Antibody Fv variants against an Enterobacteriaceae prophage protein

The site on this Enterobacteriaceae prophage protein posed a mixed chemical problem. Its strands and loops placed acidic and basic side chains among hydrophobic ones, so a binder had to cover nonpolar surface while compensating polar groups for the water they lost. All structures and binding outcomes here were computational estimates, and none was measured.

Target sequence: MVIFNIPDIYGRFYLINFDNVKAVSMSDSEECGDLLFEFNDRTRMAISAGLDREGAKEAYSNICRFIGARRVS

Starting Fv: VH: QVQLVQSGAEVKKPGASVKVSCKASGYTLTDYSMNWVRQAPGQGLEWMGEIDHDSGDAYYDEKFQGRVTMTRDTSISTAYMELSRLRSDDTAVYYCARNKVNAGDGFDYWGQGTTVTVSS VL: DIQMTQSPSFLSASVGDRVTITCRASQSIGSFFAWYQQKPEKAPKRLIYKATTLESGVPSRFSGSGSGTEFTLTISSLQPEDFATYYCQQYRSSPFTFGQGTKLEIK

Folding the sequences together gives this model.
């Protein structure tokens, strides 16, 4: 079980089990700071990690480091 | 510019199969999931299934499971939908439509539609 | 499966009218929601995605609102080219279901 705690811009926290996560991406829109999740069961979720795409970059980076450290490839 | 161009109209007898093609241009086929949606005469839109952009695995609505096969050939940027054991209530216009799964955008581009008529 | 219920199924209106079409999801879909316009003999065209984002090139008289389970498409001043059938769709989870449609006709 690989759980990572993700805060949103409203101060809410999401405990995400990354064993269930197929993909995470940033929005294509410069004006959207959402992190977009697709789970293994093909459901989707959005977490507002910034006011715009630039503001979401740190949160996305943190997830990438978390996943990368776990994989040690 | 993005285009989805579908194969021409088909007339089939009950019990036959039909294979509709959807040729994509203006983008890389594997960057988007391809969906198939049908519309019977005078009726609404009915989602049939999709090909996942990443894995290429197909996922079908339960009502079509066992009769539908969705495939793609990335070398010619073409997706296919084959429906077998056709019945008269399979008469419909069949659309392909793309979706960028991770962008949360819905179906931004649609093919022109392929009319399939199933009659004795 | 997530069911999408549109209302009304049929709407008769005059040019210049303000019209509202509502769509309800059987469970929360967040903002993974779109509106489509379809004219006779044509493929559907996306009008609004992410519940409220207007597609490029779509007139500003169209607007979308809502999140979760209740969604609304509004046309502020109906034009002759707006007479069409409108569909809602959820794309939160497969199957990516559509509403039954709303046919908007000239009065």
């Amino acid at each position: 079980m690989v759980i990572f705690n993700i805060p949103d811009i409203y101060g809410r926290f999401y405990l995400i089990n990354f064993d269930n996560v197929k993909a995470v991406s940033m929005s294509d829109s410069e004006e959207c700071g959402d992190l977009l999740f697709e789970f293994n069961d093909r459901t989707r979720m959005a977490i507002s990690a910034g006011l715009d795409r630039e503001g979401a970059k740190e949160a996305y980076s943190n997830i990438c480091r978390f996943i990368g450290a776990r994989r040690v490839s | 510019q993005v285009q989805l161009v579908q194969s021409g109209a088909e007339v089939k007898k009950p019990g036959a199969s039909v294979k509709v093609s959807c040729k994509a241009s203006g983008y890389t086929l594997t960057d988007y999931s391809m969906n198939w949606v049908r519309q019977a005469p005078g009726q609404g839109l009915e989602w049939m299934g999709e090909i996942d952009h990443d894995s290429g695995d197909a996922y079908y609505d339960e009502k079509f499971q066992g009769r539908v096969t969705m495939t793609r050939d990335t070398s010619i940027s073409t997706a296919y939908m084959e429906l077998s054991r056709l019945r008269s209530d399979d008469t419909a216009v069949y659309y392909c439509a793309r979706n960028k799964v991770n962008a949360g955008d819905g179906f931004d581009y649609w093919g022109q539609g392929t009319t399939v008529t199933v009659s004795s | 499966d997530i069911q999408m219920t549109q209302s009304p199924s049929f709407l008769s209106a005059s040019v210049g009218d303000r019209v509202t079409i509502t769509c309800r999801a059987s469970q929360s879909i967040g903002s993974f929601f779109a509106w489509y316009q379809q004219k006779p003999e044509k493929a559907p065209k996306r009008l609004i995605y992410k519940a409220t984002t207007l597609e490029s090139g779509v007139p500003s008289r169209f607007s979308g609102s809502g999140s979760g389970t209740e969604f609304t498409l509004t046309i502020s001043s109906l034009q002759p080219e707006d007479f069409a059938t409108y569909y809602c769709q959820q794309y939160r989870s497969s199957p990516f279901t559509f509403g039954q449609g709303t046919k908007l006709e000239i009065k």

Binder residues are labelled VH or VL, and unlabelled residues belong to the target. Numbering is sequential along each chain. Each round began from the parent sequence, the best design up to that point.

1. VL Arg92 to Lys, in CDR-L3, was predicted to be harmless but no improvement. The substitution preserved a long, positively charged side chain. Neither version could be placed reliably on the target, and the starting design remained the parent sequence.

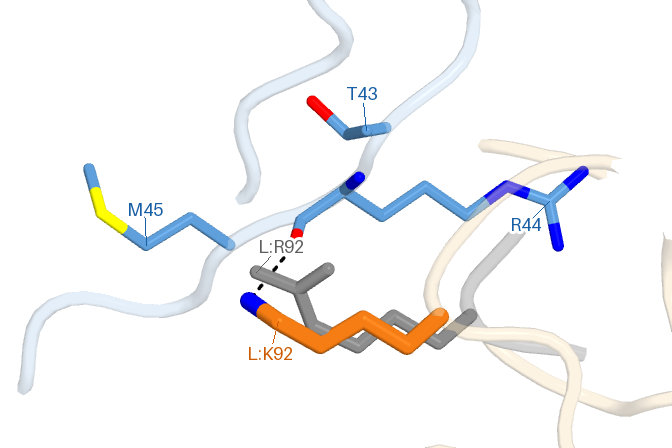
VL Arg92 to Lys, with the old side chain gray, the new one orange, and target Thr43, Arg44 and Met45 blue. Throughout, dashed lines are the polar contacts of just the one model drawn; some don't hold up in repeat predictions, and the text doesn't count them.

2. VH Tyr59 to Gln in CDR-H2, with VH Asn99 to Tyr and VH Val101 to Glu in CDR-H3, was predicted to be harmful. The set removed one aromatic ring, introduced another and added a negative charge. With no trustworthy pose, the cause stayed unknown, and all three were dropped.

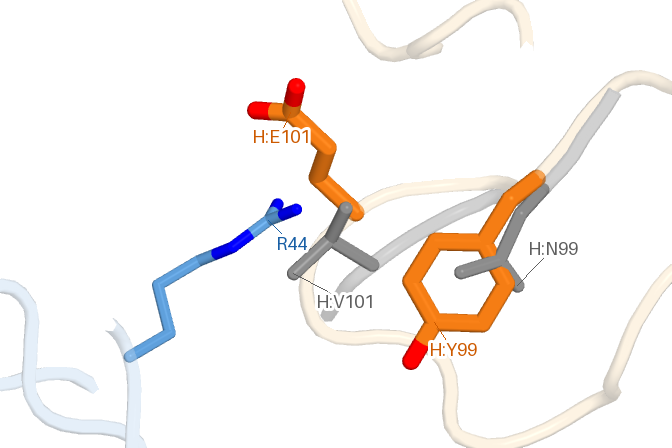
VH Val101 to Glu and VH Asn99 to Tyr with target Arg44, the old binder overlaid on the new pose.

3. A variant carrying VL Arg92 to Glu and VL Phe96 to Tyr was predicted to bind more weakly and was set aside. It reversed a charge and added a hydroxyl in CDR-L3, but its placement was too uncertain to interpret.

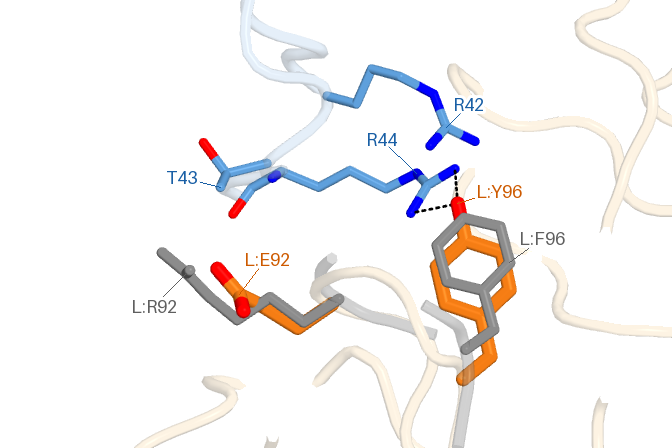
VL Arg92 to Glu and VL Phe96 to Tyr with target Arg42, Thr43 and Arg44.

4. This round combined VH Asp52 to Thr, VL Phe32 to Trp and VL Ser94 to Gly, and was predicted to be harmful. CDR-H2 lost an acid, CDR-L1 gained bulk and CDR-L3 probably gained flexibility. The binding mode stayed unresolved, and the parent sequence stood.

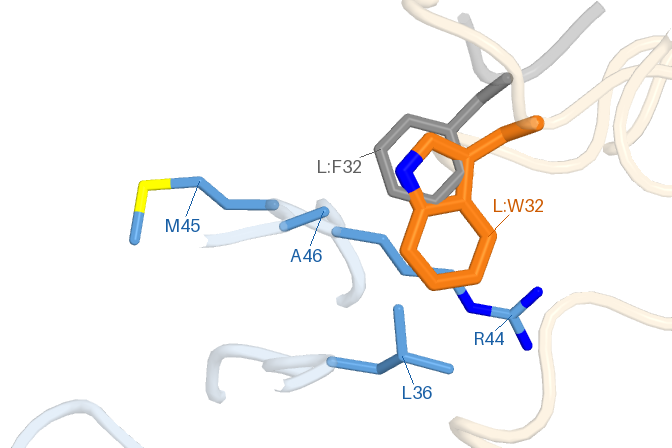
VL Phe32 to Trp with target Leu36, Arg44, Met45 and Ala46.

5. With VL Arg92 to Tyr alone, the Fv was predicted to bind more weakly, so arginine stayed. No dependable contacts were available, although the contrast with lysine suggested that this position preferred a flexible, basic side chain to a ring.

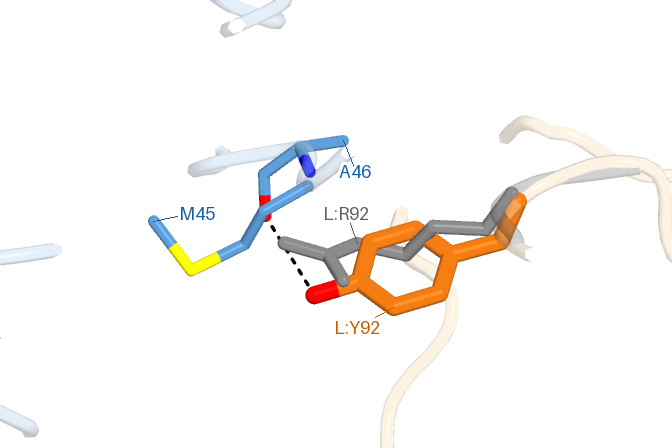
VL Arg92 to Tyr with target Met45 and Ala46, the old binder overlaid on the new pose.

6. VH Asp52 to Trp and VL Lys50 to Gln were together predicted to be harmful and were discarded. They removed charges from CDR-H2 and CDR-L2, and the tryptophan added bulk, but the models offered no firm structural explanation.

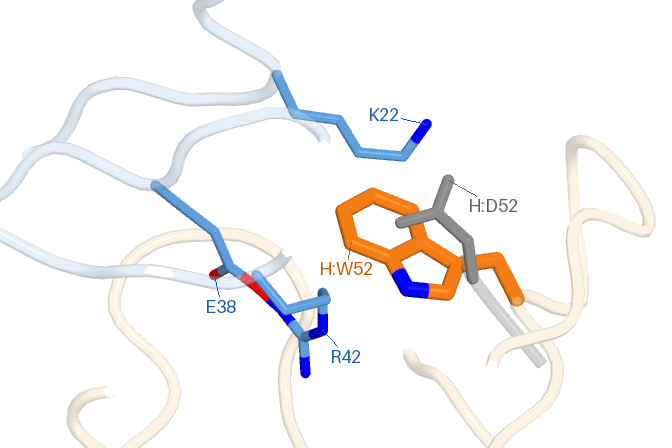
VH Asp52 to Trp with target Lys22, Glu38 and Arg42, the old binder overlaid on the new pose.

7. VH Asp52 to Asn, VH Val101 to Arg and VL Ser94 to Thr gave a variant predicted to bind more weakly. This more positively charged Fv still lacked a settled orientation and was not kept.

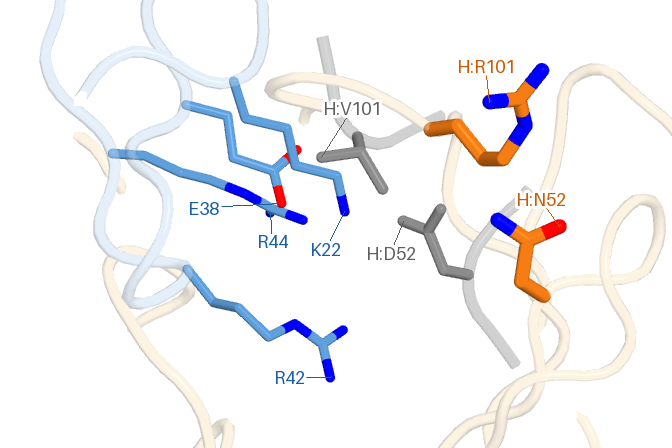
VH Asp52 to Asn and VH Val101 to Arg with target Lys22, Glu38, Arg42 and Arg44.

8. Pairing VH Asn102 to Lys with VL Arg92 to Trp was predicted to be harmful. CDR-H3 gained a positive charge while CDR-L3 traded one for a large ring. Contacts again could not be assigned, and the parent sequence was unchanged.

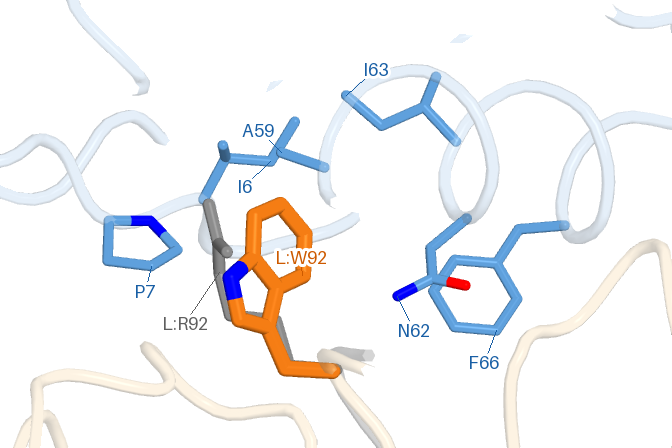
VL Arg92 to Trp with target Ile6, Pro7, Ala59, Asn62, Ile63 and Phe66, the old binder overlaid on the new pose.

9. With VH Ser33 to Asn, in CDR-H1, the Fv was predicted to bind far more tightly and became the parent sequence. A credible pose emerged, in which the asparagine hydrogen-bonded to Lys22 and Glu38. An amide reaches farther than a serine hydroxyl and has separate donor and acceptor atoms, which plausibly suited this oppositely charged pair.

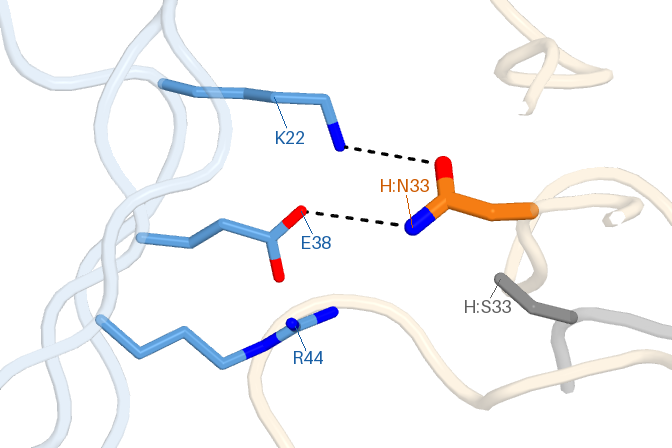
VH Ser33 to Asn with target Lys22, Glu38 and Arg44.

10. VH Asn102 to His, VL Arg92 to Lys and VL Phe96 to Leu were jointly predicted to be helpful and were carried forward. VH Asn102 had hydrogen-bonded to Ser25 and the backbone of Ala23, Leu36 and Glu38. Histidine instead lay against Lys22 and Ala23 and hydrogen-bonded to Glu38, while its backbone kept a bond to Glu38 and added one to Arg44. VL Lys92 retained arginine's bonds to the Arg44 backbone but lost its packing there. VL Leu96 only grazed Arg44, whereas phenylalanine had rested against Arg42 and Arg44. The pose shifted: VL Phe32 reached Ala46, and VL Ser94 settled against Arg42 with a backbone-to-backbone hydrogen bond. VH Asn33 lost its bond to Glu38, and VH Glu50 drew away from the like-charged Glu38 and stopped packing against Arg42. This round alone could not apportion the gain.

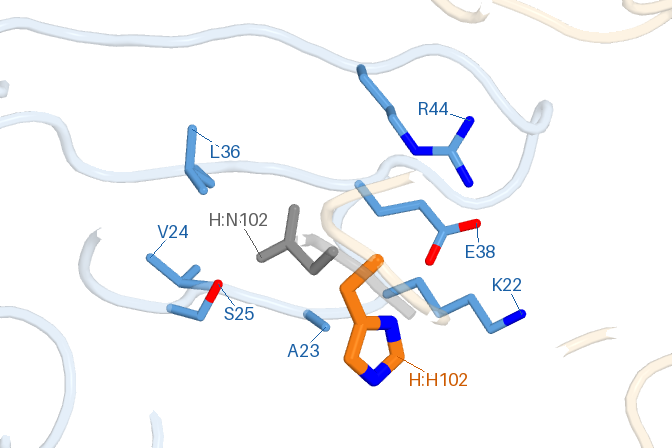
VH Asn102 to His with target Lys22 through Ser25, Leu36, Glu38 and Arg44.

11. The reversion VL Leu96 to Phe was predicted to be very harmful, and leucine was retained. The ring made only glancing contact with Arg42 and Arg44. Meanwhile, VH His102 lost its side-chain bond to Glu38 and its backbone bond to Arg44, and VL Ser94 lost its backbone pairing with Arg42. Leucine probably mattered because its smaller size let other residues seat properly.

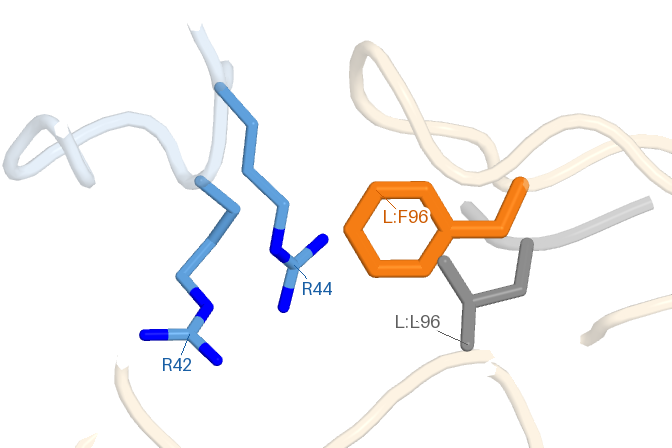
VL Leu96 to Phe with target Arg42 and Arg44.

12. VH Ala103 to Asp, in CDR-H3, was predicted to be harmful and was dropped. Alanine had only brushed Leu36 and Arg44. Aspartate packed against Leu36 and hydrogen-bonded to Ser25, but it also came close to Asp28. Repulsion between the acids likely outweighed the added contacts.

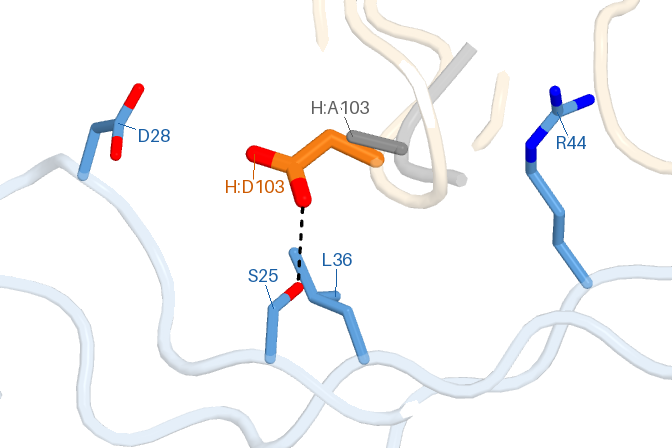
VH Ala103 to Asp with target Ser25, Asp28, Leu36 and Arg44.

13. After VL Phe32 to Asp, the Fv was predicted to bind much more weakly, so phenylalanine stayed. Its ring had covered Arg44, Met45 and Ala46, and without it no reliable pose remained. A short carboxylate presumably could not replace that broad nonpolar contact, even near an arginine.

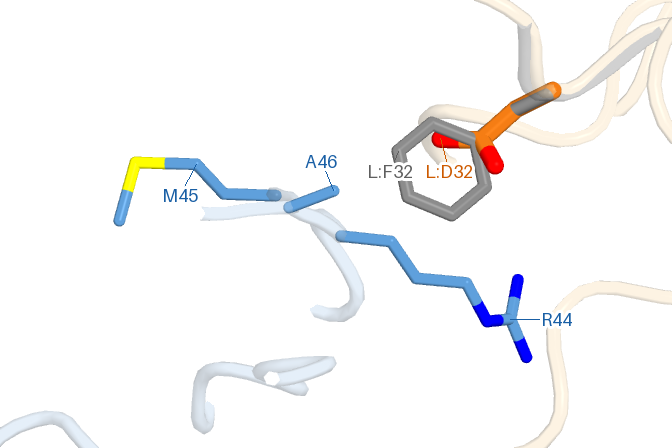
VL Phe32 to Asp with target Arg44, Met45 and Ala46, the variant overlaid on the earlier pose.

14. VH Asp52 to Tyr was predicted to be harmful and was not adopted. Aspartate had scarcely reached Lys22, whereas tyrosine leaned on it and hydrogen-bonded to Glu38, so the contacts did not explain the result. Losing a negative charge near Lys22 was one possible cause. The threonine, tryptophan and asparagine variants had also lacked that charge, though each carried other substitutions.

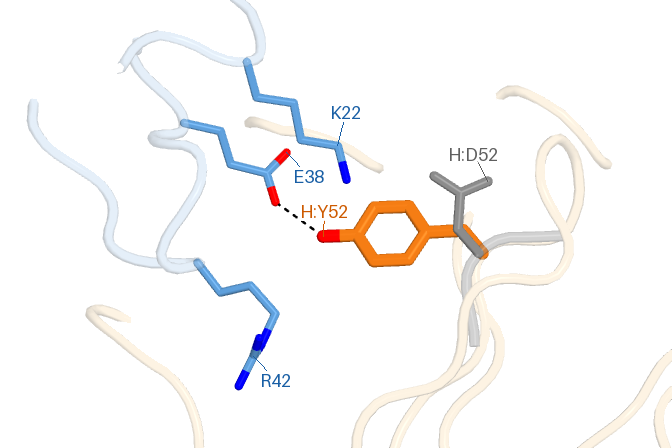
VH Asp52 to Tyr with target Lys22, Glu38 and Arg42.

15. The VL Lys92 to Ser variant was predicted to bind more weakly, and lysine was kept. Serine preserved the backbone pairing with Arg44 but lost the side-chain hydrogen bond to that residue's backbone. Both arginine and lysine had made this bond, suggesting a need for a long, flexible donor.

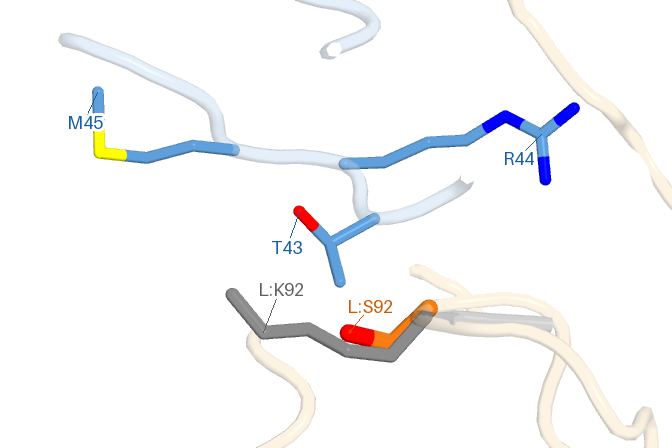
VL Lys92 to Ser with target Thr43, Arg44 and Met45.

16. VH His102 to Ser with VL Glu55 to Gln was predicted to be helpful, and both entered the parent sequence. Serine gave up histidine's contact with Lys22 and side-chain bond to Glu38, but kept the backbone bonds to Glu38 and Arg44. It nestled against Ala23 and Val24, hydrogen-bonding to the Ser25 side chain and the backbone of Ala23, Ser25 and Leu36. VH Asp52 now packed against Lys22, and VH Ala103 and VL Phe32 against Leu36. VL position 55, in CDR-L2, had no consistent target contact before or after. Serine was thus the likelier contributor, although neither substitution was tested alone.

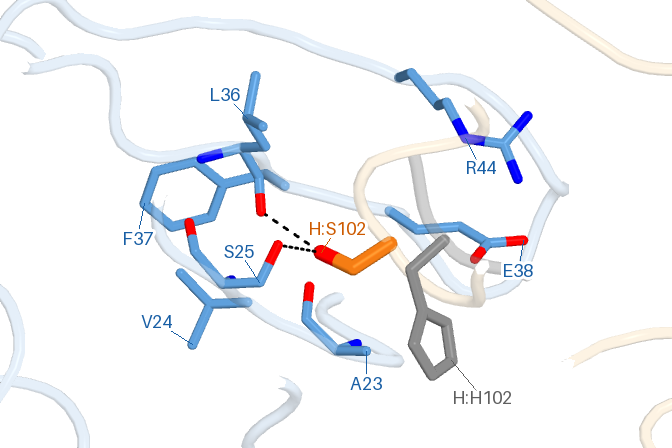
VH His102 to Ser with target Ala23 through Ser25, Leu36 through Glu38, and Arg44.

17. VH Thr30 to Tyr, VH Tyr59 to Glu and VH Ser102 to Glu produced an Fv predicted to bind far more weakly, which was discarded. It had no dependable pose. VH Thr30, in CDR-H1, had made no lasting contact, but VH Tyr59 had lain against Arg42 and VH Ser102 had bonded to the target's backbone. Glutamate, ordinarily unable to donate a side-chain hydrogen bond, may have fitted poorly in the serine's place near Glu38, but the three effects could not be separated.

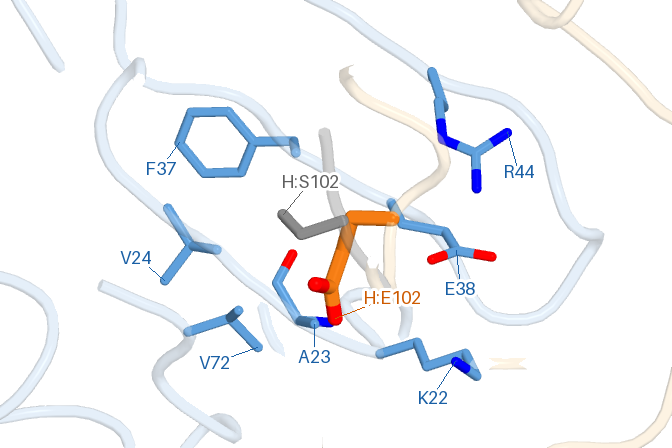
VH Ser102 to Glu with target Lys22 through Val24, Phe37, Glu38, Arg44 and Val72, the variant overlaid on the earlier pose.

The best design came from round 16. It had a confidently modelled interface and was predicted to bind far more tightly than the start, from which it differed by VH Ser33 to Asn, VH Asn102 to Ser, VL Glu55 to Gln, VL Arg92 to Lys and VL Phe96 to Leu.

Final Fv: VH: QVQLVQSGAEVKKPGASVKVSCKASGYTLTDYNMNWVRQAPGQGLEWMGEIDHDSGDAYYDEKFQGRVTMTRDTSISTAYMELSRLRSDDTAVYYCARNKVSAGDGFDYWGQGTTVTVSS VL: DIQMTQSPSFLSASVGDRVTITCRASQSIGSFFAWYQQKPEKAPKRLIYKATTLQSGVPSRFSGSGSGTEFTLTISSLQPEDFATYYCQQYKSSPLTFGQGTKLEIK

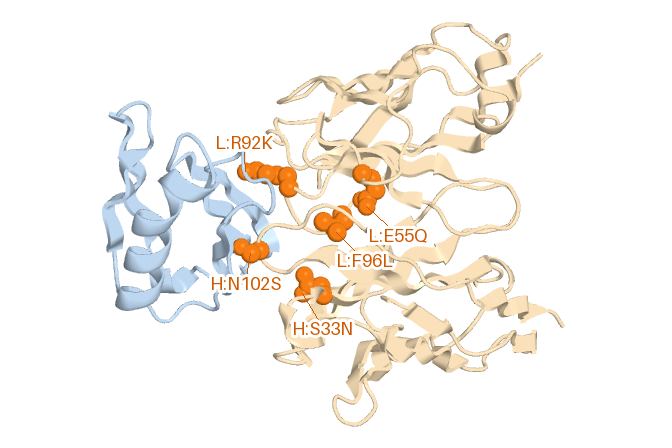
The final complex, with the target pale blue, the binder pale orange and side chains that differ from the start as orange spheres.

Overall, the predictions favored a binder that hydrogen-bonded to the backbone of the target's strands. VL Lys92 and VL Ser94 paired with Arg44 and Arg42, with a long, basic side chain preferred at VL 92. An uncharged polar residue suited VH 102, where serine reached Ala23, Ser25 and Leu36. VL Phe32 supplied an aromatic face over Leu36 and Arg44 through Ala46, while VH Tyr59 covered Arg42. Salt bridges joined VH Asp52 to Lys22, VH Glu50 to Arg42 and VL Lys50 to Asp28. Asparagine at VH 33 and leucine at VL 96 were strongly favored in single-substitution comparisons, although neither was a main contact in the final model.

The predictions disfavored phenylalanine at VL 96, an acid in place of the VL 32 ring, and removal of the charge at VH 52 or VL 92. They also argued against adding an acid at VH 103 near Asp28, especially as the final model still held VH Asp105 near Asp28 and VH Glu50 near Glu38. Extra contacts appeared to be a poor trade when they worsened the match of charges.